# Side-chain replacements in an antibody against a plant rhodanese-like protein

The starting design is an antibody Fv that sits against a helix and the neighbouring loops and strands of its target, chloroplastic rhodanese-like domain-containing protein 15 from Arabidopsis thaliana. Nothing here is measured: every structure and outcome is a prediction.

Target: AVKIPTSVPVRVARELAQAGYRYLDVRTPDEFSIGHPTRAINVPYMYRVGSGMVKNPSFLRQVSSHFRKHDEIIIGCESGQMSFMASTDLLTAGFTAITDIAGGYVAWTENELPVEE

Starting design: VH: EVQLVQSGAEVKKPGESLKISCKGSGYNFAEYLIGWVRQMPGKGLEWMGIILAEYDLIRYSPSFQGQVTISADKSITTAYLQWSSLKASDTAMYYCARKEFDEIATFAYWGQGTLVTVSS VL: DIVMTQTPLSSPVTLGQPASISCRSSQSLVDIEGINKLSWLQQRPGQPPRLLIYKASNRFSGVPDRFSGSGAGTDFTLKISRVEAEDVGVYYCMQSARSTPTFGGGTKVEIK

Numbering runs sequentially along each chain, not by an antibody scheme. In CDR-H2, VH L52 and Y55 cover target V12, while VH R59 pairs with target E72. In CDR-H3, VH K99 and D102 form salt bridges with target E15 and R14 respectively. CDR-L1 gathers around target Q18, and VL S99 makes a backbone hydrogen bond with target A19.

## VH E31Y

Could VH E31Y cost the binder some of its grip? Yes, the predicted grip loosens sharply. The glutamate in CDR-H1 only grazes target R11, yet with tyrosine the binder has no reliable placement. So faint a contact does not explain the loss.

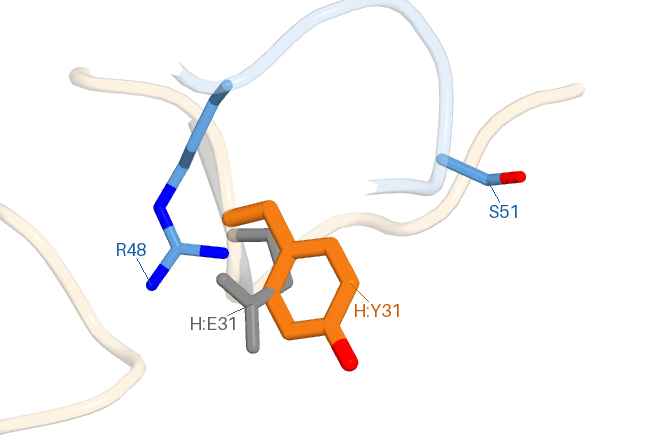
VH E31Y near target R48 and S51, with the old binder overlaid on the new pose, the old side chain gray, the new one orange and target residues blue. Each close-up shows one of several predicted models, with close polar atoms joined by dashes; some don't hold up in repeat predictions, and the text doesn't count them.

## VL A97H

Would you expect VL A97H to destabilise the complex? Yes, it is predicted to be far less stable. This CDR-L3 alanine brushes target Q18, A19 and G20, and histidine leaves the pose uncertain. There may be too little room for a ring.

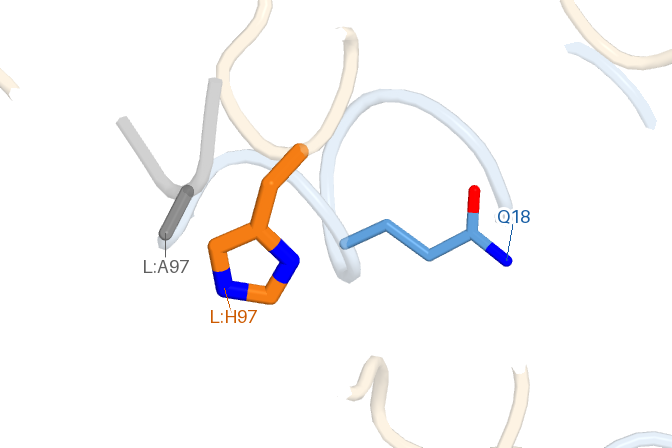
VL A97H beside target Q18.

## VH F101K/VL R98W

Is VH F101K/VL R98W bad news for binding? Yes, predicted binding suffers badly. VH F101 originally rests against target E15 and VL R98 skims target A19; the new design finds no convincing fit. Losing one ring or adding the other could be responsible.

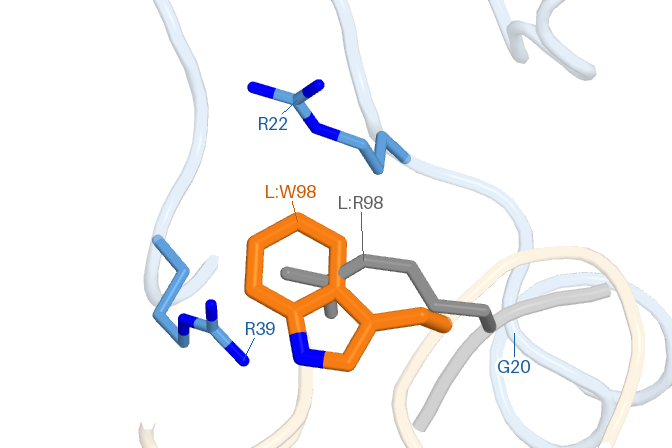
VL R98W near target G20, R22 and R39, with the old binder overlaid on the new pose.

## VH L57F/VL R98M

If VH L57F/VL R98M goes in, is the complex more or less stable? Much less stable, by prediction. VH L57 lightly meets target T6, L16, Y21 and T99, and VL R98 lies beside target A19. With both replaced, the pose is too uncertain to suggest a cause.

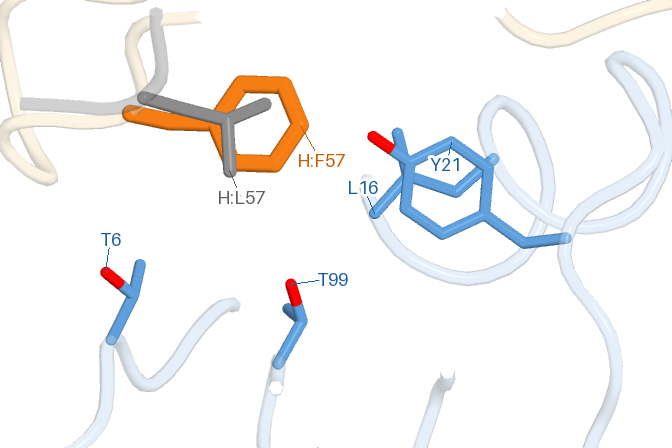
VH L57F among target T6, L16, Y21 and T99.

## VL D31Q

Stronger or weaker: which describes binding with VL D31Q? Far weaker, as modelled. The aspartate lies against target Q18, whereas glutamine yields no dependable pose. CDR-L1 may need the shorter side chain, its charge, or both.

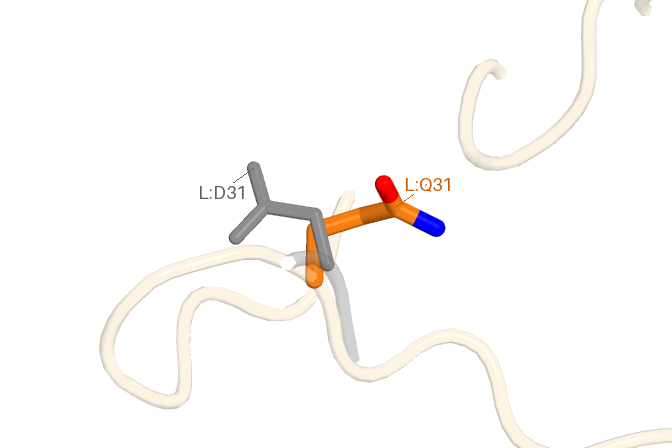
VL D31Q, with the old binder overlaid on the new pose and no target residue near enough to draw.

## VL R98Y

Could VL R98Y loosen the binder's hold? Yes, the computed hold weakens. Tyrosine turns a glancing contact with target A19 into a backbone hydrogen bond, and CDR-L1 engages target Q18 more closely. However, VH D102 loses its backbone hydrogen bond to target E15, and VL E33 no longer lies against target R14. Those losses may outweigh the gains.

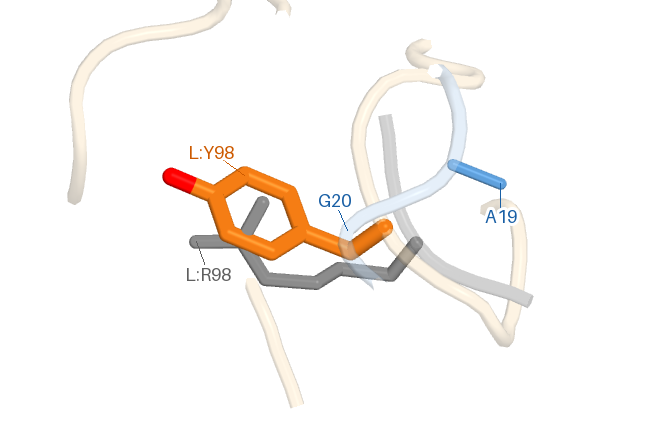
VL R98Y beside target A19 and G20.

## VL K37R

Would you expect VL K37R to destabilise the complex? Yes, predicted stability falls. Lysine hardly reaches target Q18, while arginine hydrogen-bonds to it and forms a salt bridge with target E15. But VL I32 and E33 lose packing against target T38 and Q18 respectively, so the larger group may disturb its own loop.

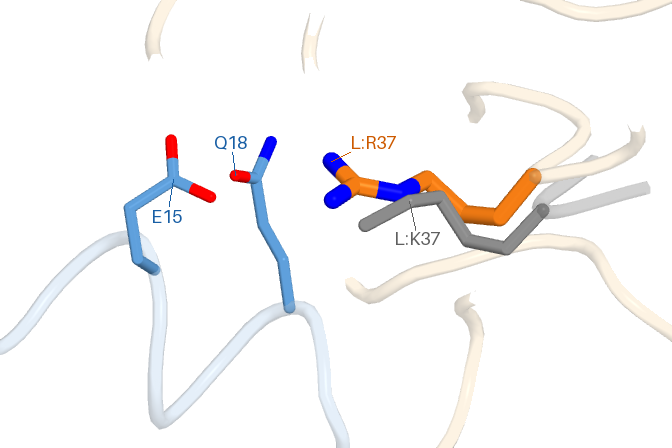
VL K37R with target E15 and Q18.

## VH E31Y/VL A97N

Does VH E31Y/VL A97N spell trouble for binding? Yes, expected binding drops steeply, and the starting design remains the current lead. Light contacts with target R11 and Q18 to G20 give way to an unsettled pose. VH E31Y is already damaging alone, so the asparagine's effect is unknown.

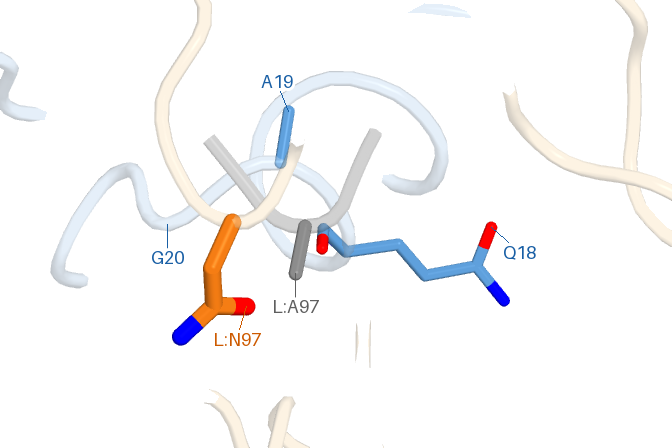
VL A97N beside target Q18, A19 and G20.

## VH L33F

With VH L33F, is the complex more or less stable? More stable, by prediction, and this design becomes the current lead. Leucine has no lasting target contact, but phenylalanine just reaches target E15 and L16, and VL S99 settles against target Y21. The ring plausibly fills spare room between CDR-H1 and the helix.

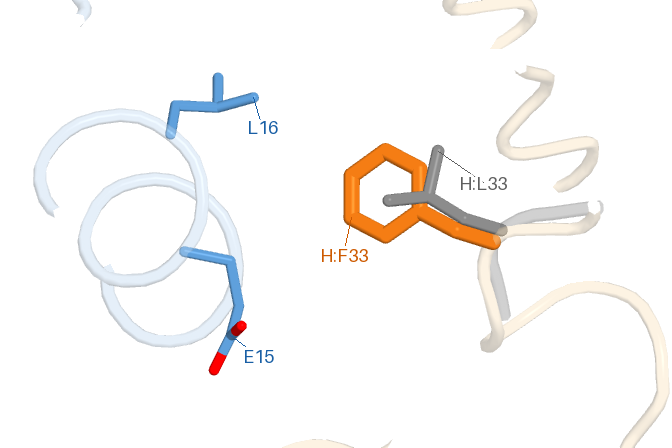
VH L33F beside target E15 and L16.

## VH L57F/F101Y

Is binding stronger or weaker with VH L57F/F101Y? Stronger, as computed, and both replacements carry forward. At VH 57, phenylalanine extends leucine's packing from target L16 to Y21. At VH 101, tyrosine keeps target R11 and E15 and adds V12, which VH Y55 relinquishes. Broader aromatic coverage may help, though neither replacement can take sole credit.

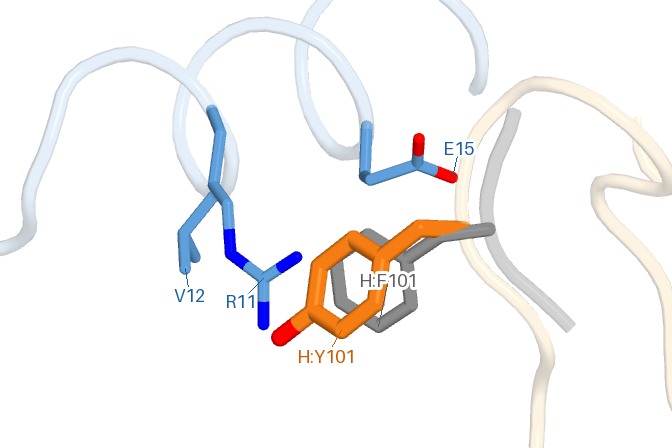
VH F101Y against target R11, V12 and E15.

## VH Y101F/A105S

Could VH Y101F/A105S cost the binder some grip? No, the predicted grip tightens, and both enter the current lead. The restored phenylalanine covers the same target residues as tyrosine. At VH 105, alanine only skirts target E15 and Q18, while serine hydrogen-bonds to E15. A small hydroxyl suits that carboxylate and may explain the gain, although serine is not tested alone.

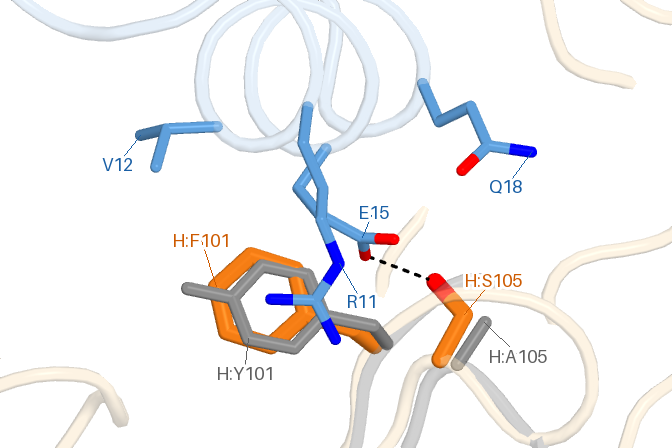
VH Y101F/A105S with target R11, V12, E15 and Q18.

## VL R98Y on the current lead

Would you expect VL R98Y to destabilise this complex? No, predicted stability stays about the same, and arginine is kept. Arginine grazes target A19, and tyrosine adds only a faint touch of G20. Its earlier penalty seems to depend on the surrounding design.

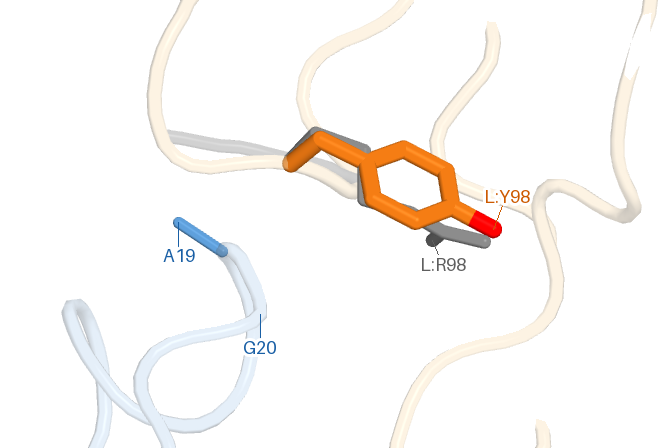
VL R98Y near target A19 and G20.

## VH F101D/VL R98F

Is VH F101D/VL R98F bad news for binding? Yes, modelled binding suffers greatly. VH 101 gives up its packing across target R11, V12 and E15 and puts a negative charge beside E15. VH D102 also loses a salt bridge with target R11. VL F98 gains a backbone hydrogen bond to target A19, but repulsion and lost packing probably dominate, although the pair cannot be separated.

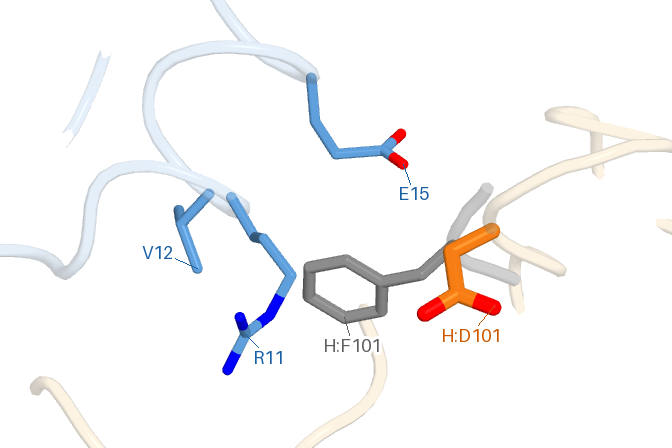
VH F101D near target R11, V12 and E15.

## VH R59Y

If VH R59Y goes in, is the complex more or less stable? About equally stable, by prediction, so the current lead stands. Here arginine rests on target A97 and hydrogen-bonds to target T99. Tyrosine instead lies against target E72 and hydrogen-bonds to it, apparently an even trade.

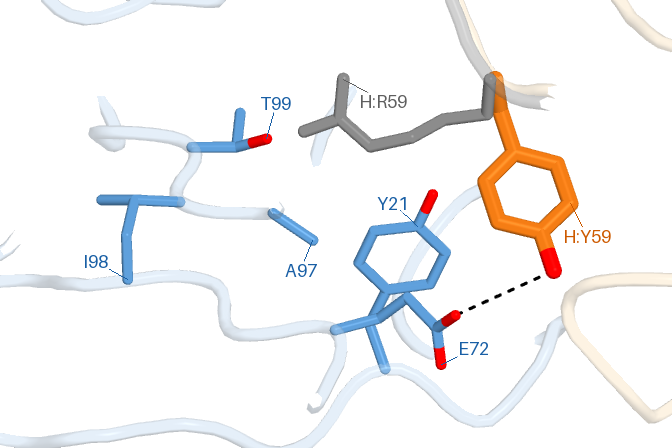
VH R59Y among target Y21, E72, A97, I98 and T99.

## VH F57L/VL T100S

Stronger or weaker: which fits VH F57L/VL T100S? Neither; expected binding is about equal, and neither replacement is kept. Leucine retains target T6 and L16 but loses Y21, and VH D102 loses its bridge to target R11. Neither side chain at VL 100 steadily meets the target. The ring at VH 57 therefore looks dispensable.

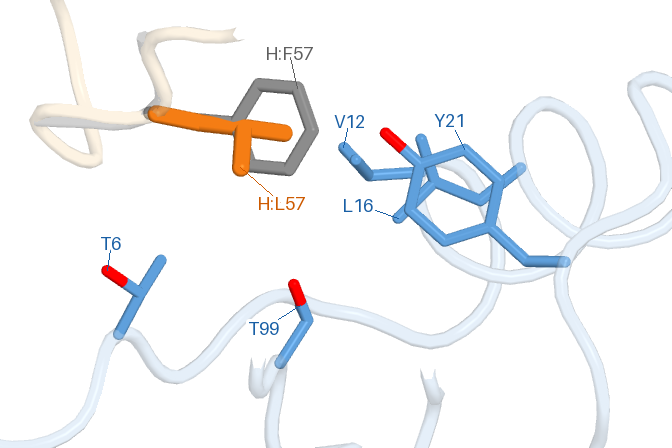
VH F57L among target T6, V12, L16, Y21 and T99.

## VL E33F

Could VL E33F weaken the binder's grip? Yes, the predicted grip probably loosens, and glutamate stays. Phenylalanine keeps contact with target Q18 and P114 and spreads over R14 and L113, but cannot form glutamate's salt bridge with R14. The added packing may not repay that loss.

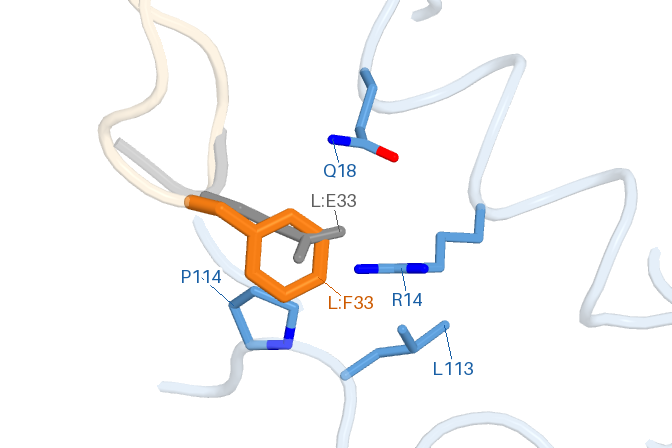
VL E33F with target R14, Q18, L113 and P114.

## The design carrying VH L33F/L57F/A105S

The best design overall carries VH L33F/L57F/A105S and is predicted to bind far better than the start, with a confidently modelled interface.

Final design: VH: EVQLVQSGAEVKKPGESLKISCKGSGYNFAEYFIGWVRQMPGKGLEWMGIILAEYDFIRYSPSFQGQVTISADKSITTAYLQWSSLKASDTAMYYCARKEFDEISTFAYWGQGTLVTVSS VL: DIVMTQTPLSSPVTLGQPASISCRSSQSLVDIEGINKLSWLQQRPGQPPRLLIYKASNRFSGVPDRFSGSGAGTDFTLKISRVEAEDVGVYYCMQSARSTPTFGGGTKVEIK

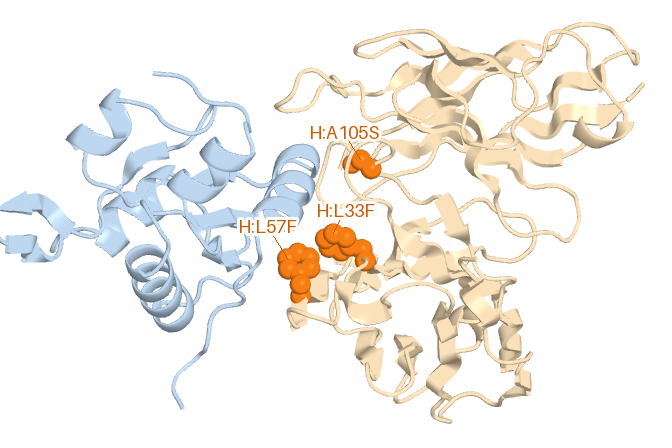
The whole complex, with the target pale blue, the binder pale orange and the VH L33F/L57F/A105S side chains as orange spheres.

## What this target wants

The predictions favor a binder that matches the target helix from R11 to A19 in both charge and shape. Target E15 takes a positive partner, VH K99, and a small hydrogen-bond donor, VH S105. Target R11 and R14 take acids: VH D102 pairs with both, and VL E33 with R14. VL D31 holds target Q18, while VL S99 bonds to target A19 and E72.

Around these polar contacts, the predictions favor aromatic rings at VH 33 and 101, with VH L52 and Y55 covering target V12. There appears to be latitude for leucine or phenylalanine at VH 57, and arginine or tyrosine at VH 59.

They argue against VH E31Y, VL D31Q, VL K37R and VL A97H, and more tentatively against a charge at VH 101 or losing the acid at VL 33. No design replacing VL R98 improves predicted binding. A new hydrogen bond or salt bridge is best judged alongside the contacts that disappear when it forms.